Designing a nanobody against gas vesicle protein K

An aspartate near the end of a helix marked the site on gas vesicle protein K from Haloferacales, adding a negative charge beside a largely hydrophobic stretch. All structures and binding effects described here were computed, and none was measured.

Target sequence: MEPELRGELEMAADELVTELVDLGLAETGQGPPSTEYILGMMEVILYGMIDDQLSESEMMVLDGDQVVREVRQIVYRREDDVRTELNQHDGGSINDTTTKIFDS

Starting nanobody: EVQLVESGGGLVQPGGSLRLSCAASGGTDEREVEGWFRQAPGKEREFVAAIEARRLFTAYADSVKGRFTISADNSKNTAYLQMNSLKPEDTAVYYCAKPEIRLLADWGQGTLVTVSS

In silico complex, binder last:
């Protein structure tokens, strides 16, 4: 994909780490978010950004398999960041509260 | 406001097939992306598949590649998930979503798929 578009997706992925974790933790009744859930949401959102930024004629000339590979690379590079963010929030919110109850 | 309604779930034997539907109403963005997620009992929600609405690309979780096919009918604002060669580990509530950076996710109520003898 074009370097400018890739750069925009990389920046969005960085911002989405915190945003998606915060929203996943706020979703009640859905169970706690996992790393895989957050990465899947990020992946779908990045596809939506590509769809929003490109005209139909630009979309029609894309190599769809390459787009999927590049988006997944961008997403997987943030896997450890997502896991760290979830552990920090779980430690300071739901899971941390549960752990402190058991520990104290 | 977009509403999503999943349907097509049910009880099926291992090796069987089901076709899930995700009907969207109130959606006006023809360039929307639709995703499928699932959650098995006692487990975390996971990604299954996604499609760009004009069908230029599709993505699948490794666990379902070659068995599941996602498609869309833009004239009906409906996405489909064809599930073949179903396994007991595919048992879950299946959800469709249109996660957007501004809306963050519109979830349906889900449709239960049970794969058991």
């Amino acid at each position: 994909m074009e370097p400018e578009l890739r750069g925009e997706l990389e920046m969005a992925a960085d911002e989405l780490v915190t945003e998606l974790v915060d929203l996943g933790l706020a979703e009640t009744g859905q169970g706690p978010p996992s790393t895989e859930y957050i990465l899947g949401m990020m992946e779908v959102i990045l596809y939506g950004m590509i769809d929003d930024q490109l005209s139909e004629s630009e979309m029609m000339v894309l190599d769809g398999d390459q787009v999927v590979r590049e988006v997944r690379q961008i997403v997987y590079r943030r896997e450890d960041d997502v896991r760290t963010e979830l552990n920090q929030h779980d430690g300071g919110s739901i899971n941390d509260t549960t752990t402190k109850i058991f520990d104290s | 406001e977009v509403q999503l309604v999943e349907s097509g779930g049910g009880l099926v034997q291992p090796g069987g097939s089901l076709r899930l539907s995700c009907a969207a109403s109130g959606g006006t963005d023809e360039r929307e992306v639709e995703g499928w997620f699932r959650q098995a009992p006692g487990k975390e929600r996971e990604f299954v598949a996604a499609i760009e609405a004009r069908r230029l690309f599709t993505a699948y979780a490794d666990s379902v590649k070659g068995r599941f096919t996602i498609s869309a009918d833009n004239s009906k604002n409906t996405a489909y998930l064809q599930m073949n060669s179903l396994k007991p580990e595919d048992t879950a509530v299946y959800y469709c979503a249109k996660p957007e950076i501004r809306l963050l996710a519109d979830w349906g109520q889900g449709t239960l798929v049970t794969v058991s003898s």

Numbering runs sequentially along each chain, not by an antibody scheme. That aspartate, the target's Asp51, faced the binder's CDR1 and CDR2, while framework residues lay against the target's Tyr37, Gly40 and Met41. Each step mutated the baseline, the best design up to that point.

1. Val33→Tyr enlarged a CDR1 residue that rested on the target's Val44 and Tyr47. The predicted verdict on binding was unfavorable. No reliable pose emerged, so crowding by the ring could only be suspected.

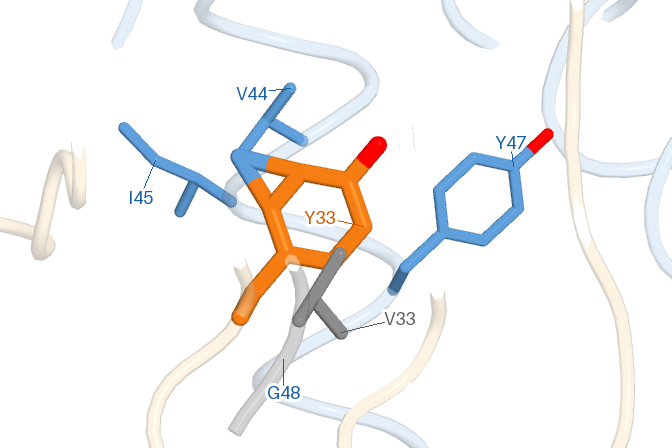
Val33→Tyr near the target's Val44 and Tyr47, with the old side chain gray, the new one orange and target residues blue. In every panel, a dashed line is a polar contact in that particular model; the discussion ignores those that don't recur across predictions.

2. Glu52→Lys + Ala59→Val changed CDR2, where the glutamate lay against the target's like-charged Asp51 and the alanine against its Tyr47. With both introduced, the model forecast impaired binding. The binder could not be placed with confidence, and neither mutation could be blamed individually.

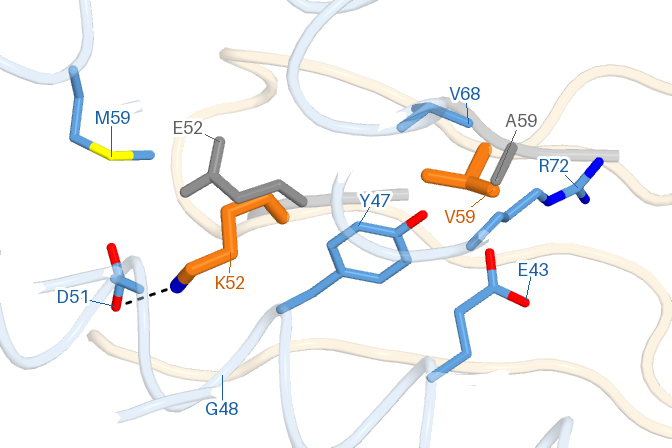
Glu52→Lys + Ala59→Val near the target's Tyr47 and Asp51.

3. Val33→Phe + Arg54→Thr + Arg55→Lys replaced the valine on the target's Val44 and Tyr47, an arginine salt-bridged to its Asp51, and another with no steady partner. This yielded a binder predicted to grip less firmly. The pose was again uncertain; added bulk or the missing charge pair might have been responsible.

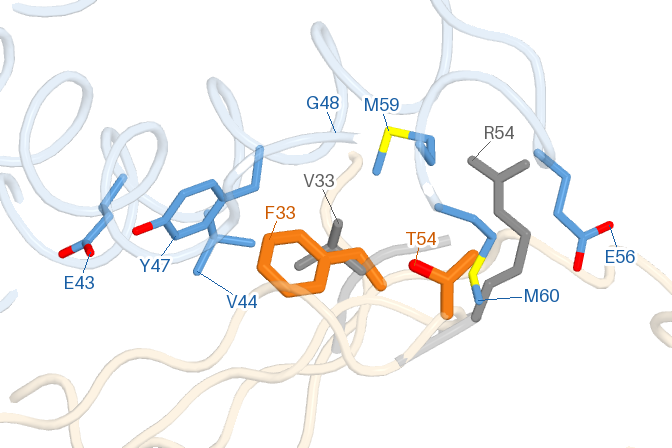
Val33→Phe and Arg54→Thr near the target's Val44, Tyr47 and Glu56.

4. Pro99→Ile altered a CDR3 residue lying on the target's Met41 and Val44. Our model suggested that recognition was essentially unaffected. Isoleucine only grazed those residues and Ile45, so the larger side chain apparently added no useful packing. The baseline stayed.

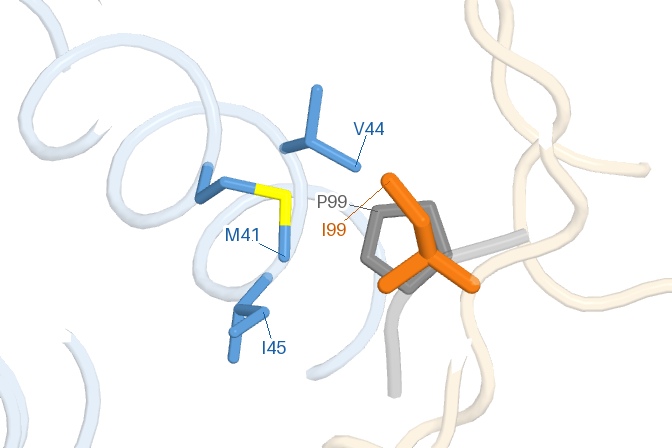
Pro99→Ile beside the target's Met41, Val44 and Ile45.

5. Arg31→Lys + Leu56→Ile + Pro99→Ala touched all three CDRs. Arg31 had met the target's Asp51 and Leu54 backbone, Leu56 its Met59, and Pro99 its Met41 and Val44. When these were applied, predicted binding stayed flat. Lysine brushed the target's Asp51 and Asp52, isoleucine retained Met59, and alanine lost steady contact. The binder's Phe57 gained the target's Met59 and Leu62, perhaps compensating.

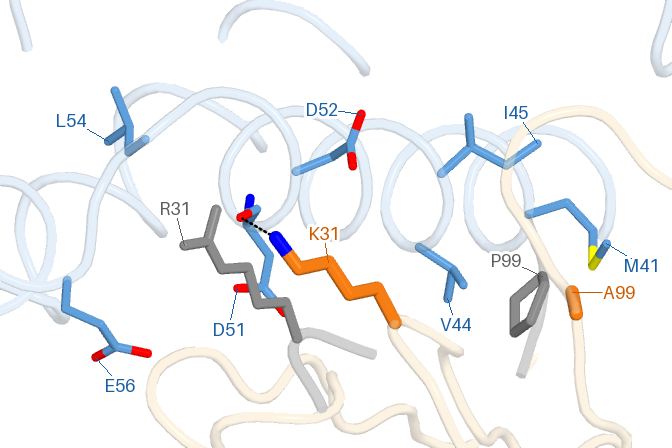
Arg31→Lys and Pro99→Ala with the target's Met41, Val44, Asp51 and Asp52.

6. Val33→Ser + Glu52→Ser shrank the residues touching the target's Val44 and Tyr47 and its Asp51, respectively. As a result, predicted affinity was neither gained nor lost. Ser33 kept both partners and hydrogen-bonded to the target's Gly48 backbone, but Ser52 made only faint contact and the binder's Arg54 lost its salt bridge. Gains and losses may have cancelled.

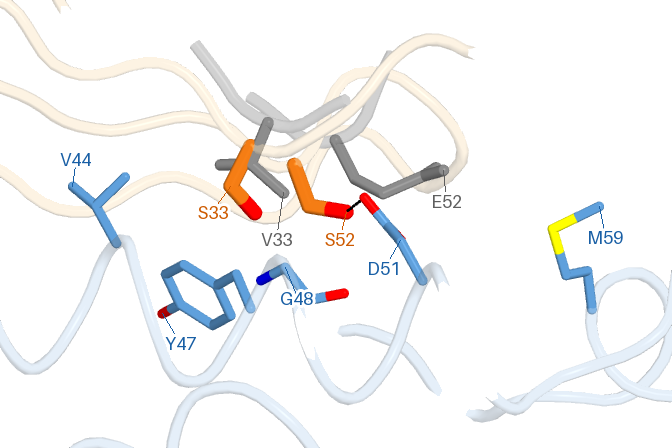
Val33→Ser + Glu52→Ser beside the target's Tyr47, Gly48 and Asp51.

7. Val33→Tyr + Pro99→Met replaced two residues that shared the target's Val44. The computed verdict was neutral. In a shifted pose, tyrosine lay on the target's Val44, Ile45 and Gly48 and hydrogen-bonded to the Ile45 backbone, while methionine touched Met41. Compared with step 1, changing position 99 seemed to let the ring fit, without net benefit.

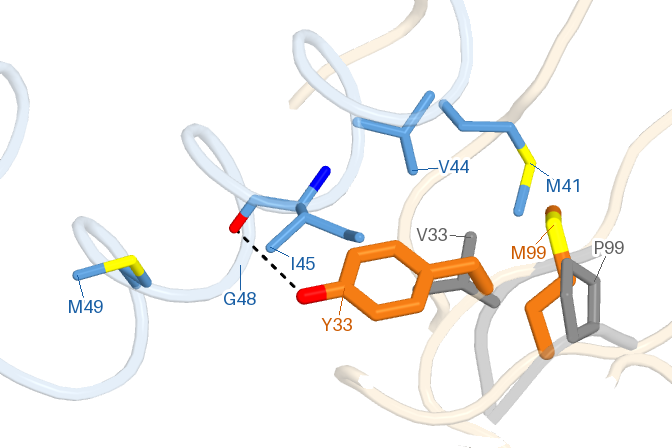
Val33→Tyr + Pro99→Met near the target's Met41, Val44 and Ile45, with the old binder overlaid on the new pose.

8. Glu52→Thr removed the negative charge next to the target's Asp51. The forecast for binding was no real change. Threonine packed against the target's Tyr47 and Asp51, with small contact exchanges elsewhere. The apparent repulsion had probably cost little, and the starting design remained the baseline.

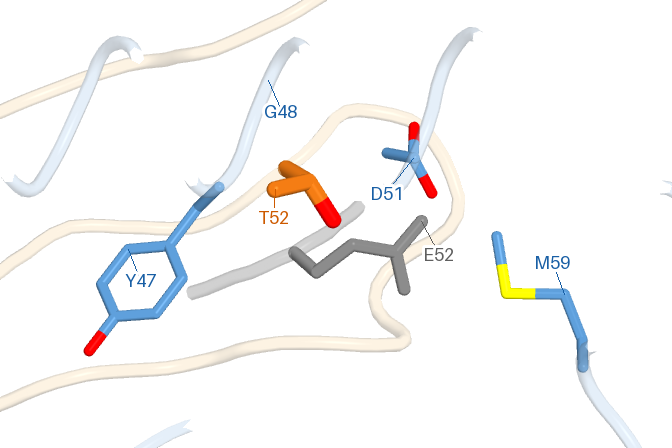
Glu52→Thr beside the target's Tyr47 and Asp51.

9. Ala53→Gly + Arg54→Trp replaced a CDR2 alanine with no steady contact and the arginine paired with the target's Asp51. The resulting binder was predicted to grip more firmly and became the baseline. The glycine backbone hydrogen-bonded to Asp51, while tryptophan covered the target's Asp51, Ser55, Glu56 and Met59 and bonded to its Leu54 backbone. Glycine's flexibility may have helped seat the ring, but their contributions were not separated.

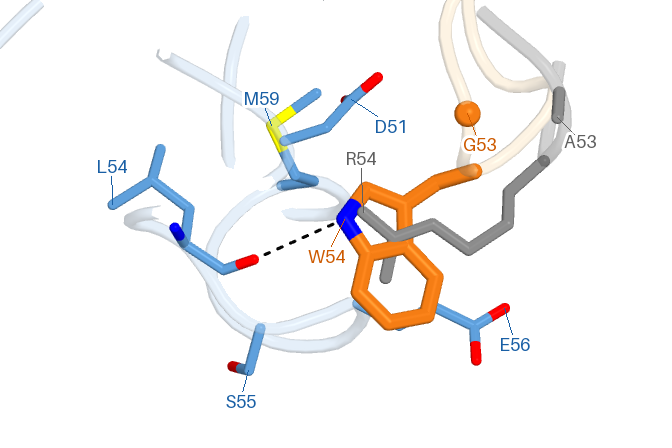
Ala53→Gly + Arg54→Trp with the target's Asp51, Leu54, Glu56 and Met59.

10. Trp54→Asp + Phe57→Tyr exchanged that new ring and a phenylalanine nestled among the target's Tyr47, Met59, Gly64, Val67 and Val68. Our model suggested that the pair hindered recognition. Tyrosine kept those contacts, but aspartate found no steady partner and the binder's Gly53 lost its hydrogen bond. An acid facing the target's Asp51 and Glu56 was the likelier culprit.

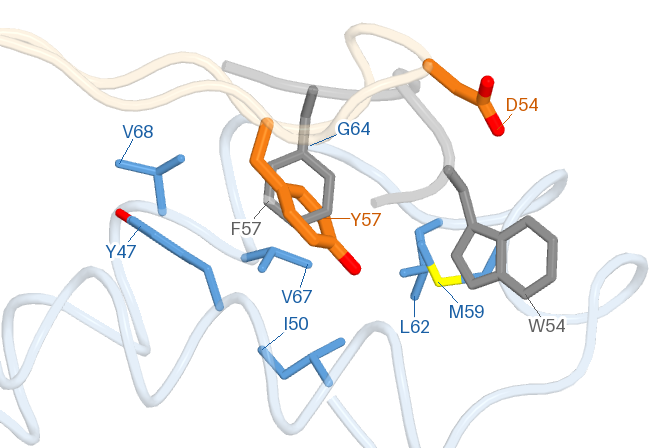
Trp54→Asp + Phe57→Tyr near the target's Tyr47, Met59, Val67 and Val68.

11. Trp54→Arg + Phe57→Val removed both rings, one from the target's Asp51 region and one from its hydrophobic patch around Val67. Predicted binding went down. Arginine barely reached the target's Asp51, valine only skimmed its Val68, and the Gly53 bond disappeared. Losing both broad contacts plausibly loosened CDR2.

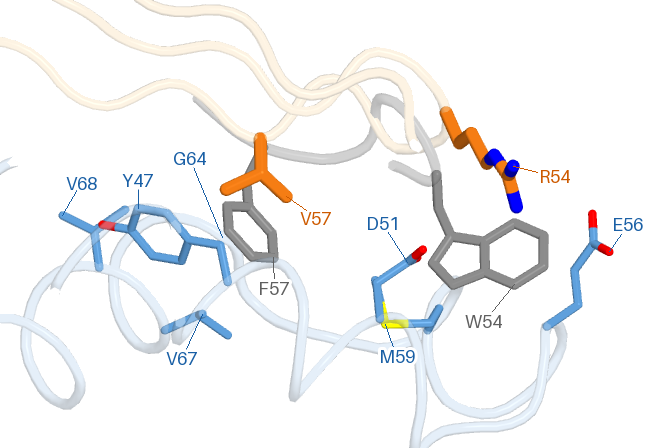
Trp54→Arg + Phe57→Val near the target's Tyr47, Asp51 and Val68.

12. Trp54→Tyr changed the ring covering the target's Asp51, Ser55, Glu56 and Met59. Predicted affinity was gained, and this design became the baseline. Tyrosine preserved that packing and hydrogen-bonded to the target backbone at Asp51 as well as Leu54. Its hydroxyl, able to both donate and accept, probably suited this polar helix end.

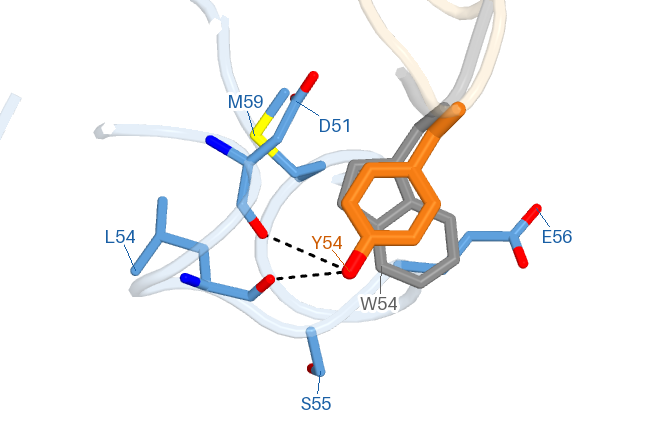
Trp54→Tyr against the target's Asp51, Leu54, Glu56 and Met59.

13. Ala105→Gly trimmed a CDR3 residue that lightly touched the target's Glu27 and Met41. The modelled verdict was neutral. Glycine still brushed Glu27, and although the binder's Ile101 left the target's Ile45, this edge of the interface seemed to contribute little.

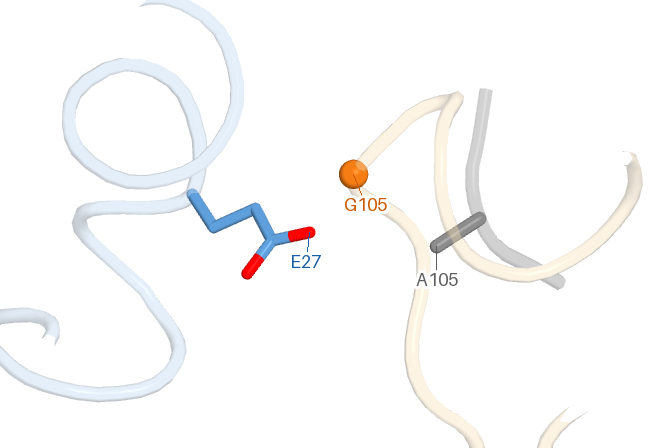
Ala105→Gly near the target's Glu27, with the old binder overlaid on the new pose.

14. Arg31→Lys + Ala105→Gly combined the same trimming with replacement of an arginine that now lacked a steady partner. Binding was forecast not to change. Lysine grazed the target's Asp51, and glycine its Leu23 and Glu27, contacts presumably too light to matter. The step 12 baseline stood.

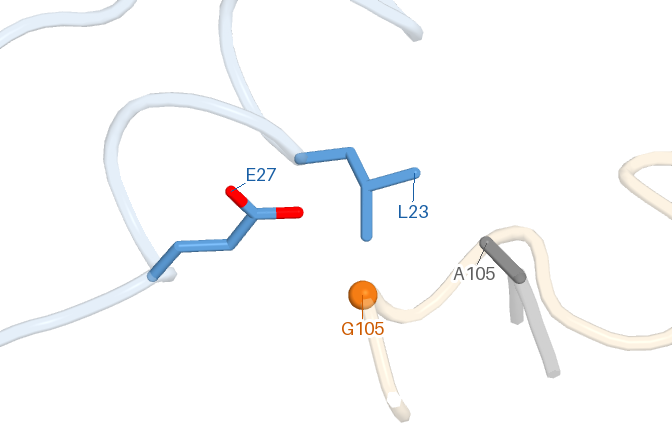
Ala105→Gly near the target's Leu23 and Glu27, with the old binder overlaid on the new pose.

15. Glu52→Ser + Ala105→Gly shortened the peripheral alanine and the glutamate, which now lay on the target's Met59 near Asp51. This yielded a weaker predicted grip. Serine scarcely touched Asp51, glycine had no steady contact, and the binder's Tyr54 lost its hydrogen bonds. Since Ala105→Gly alone had been neutral, serine was the likelier cause. It had been tolerated in step 6, suggesting that the glutamate now helped position the tyrosine.

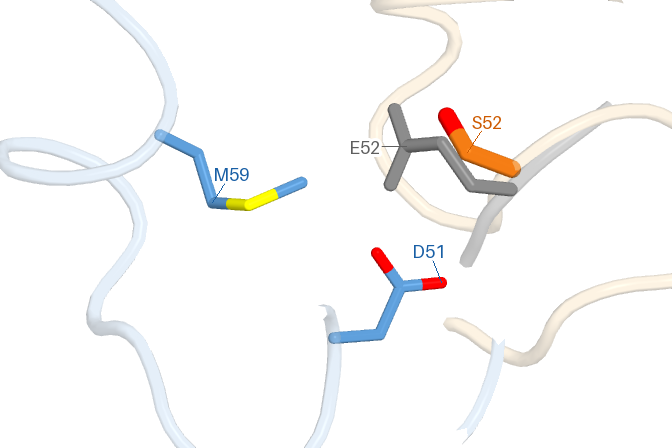
Glu52→Ser beside the target's Asp51 and Met59.

16. Glu52→Lys, this time alone, reversed the charge beside the target's Asp51 and Met59. Our model suggested that recognition was severely hindered. No trustworthy pose remained to explain why, but as in step 2, placing an opposite charge near Asp51 was not enough.

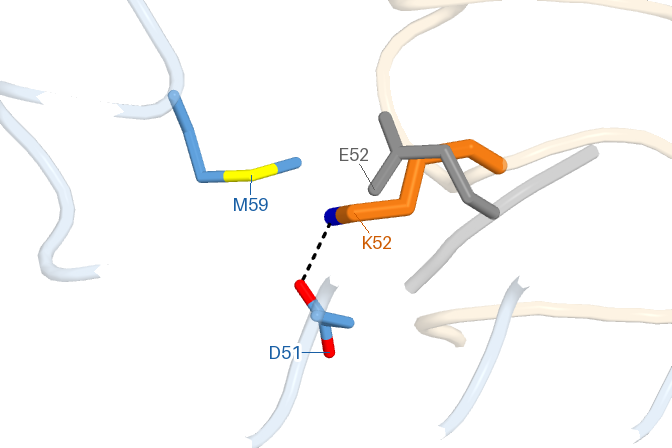
Glu52→Lys near the target's Asp51 and Met59.

17. Arg31→Lys + Tyr54→Arg + Leu56→Glu replaced the unpartnered arginine, the tyrosine bonded to the target's Asp51 and Leu54 backbone, and a leucine on its Met59 and Met60. Predicted binding went up, and all three were kept. In a shifted pose, Lys31 formed a salt bridge with the target's Asp52. Arg54 retained the backbone bonds and paired with the target's Asp51 and Glu56, while the binder's own Glu56 had no steady contact. Charge complementarity was a plausible reason, though no mutation could take sole credit. Unlike in step 11, the arginine had the binder's Phe57 nearby.

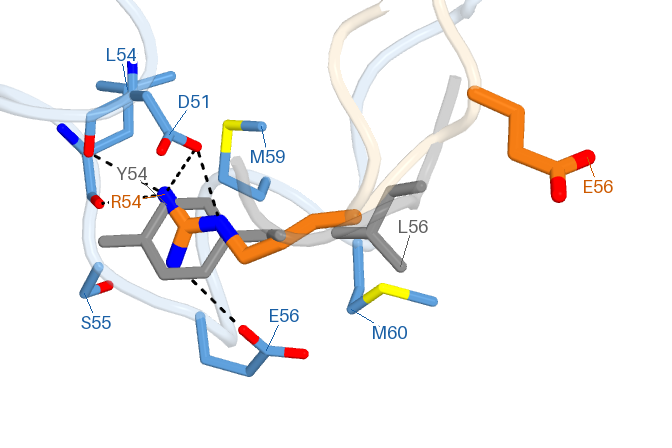
Tyr54→Arg and Leu56→Glu near the target's Asp51, Glu56, Met59 and Met60.

The step 17 design was the best overall, with a confidently modelled interface and far better predicted binding than the start. Position 54 had returned to arginine, leaving Arg31→Lys + Ala53→Gly + Leu56→Glu as the net changes.

Final nanobody: EVQLVESGGGLVQPGGSLRLSCAASGGTDEKEVEGWFRQAPGKEREFVAAIEGRREFTAYADSVKGRFTISADNSKNTAYLQMNSLKPEDTAVYYCAKPEIRLLADWGQGTLVTVSS

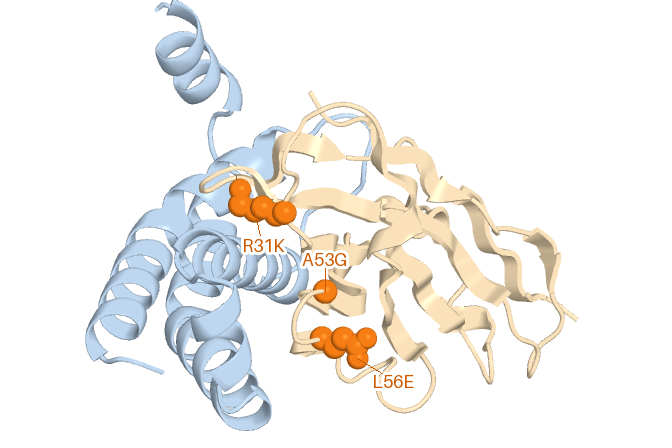
The final complex, with the target pale blue, the binder pale orange and side chains differing from the start as orange spheres.

For this target, the predictions favored a binder that served both an acidic helix end and the hydrophobic surface beside it. Binder position 54 did best with a large hydrogen-bond donor reaching the target backbone at Asp51 and Leu54: tyrosine, or arginine in the final combination, both following Gly53. Lys31 complemented the target's Asp52 in that final pose. The binder's Phe57 covered the patch around the target's Tyr47, Val67 and Val68, and its compact Val33 suited Val44 and Tyr47. Framework residues Phe37, Arg45, Phe47 and Trp107 supplied further contacts but were never varied, while binder positions 99 and 105 offered no gain.

The predictions argued against lysine at binder position 52, serine there alongside Tyr54, and a ring at 33 with Pro99 in place. Aspartate at 54 and valine at 57 were also suspect, although each was tried only with another mutation. Glu52 was worth keeping despite its like-charged neighbour on the target.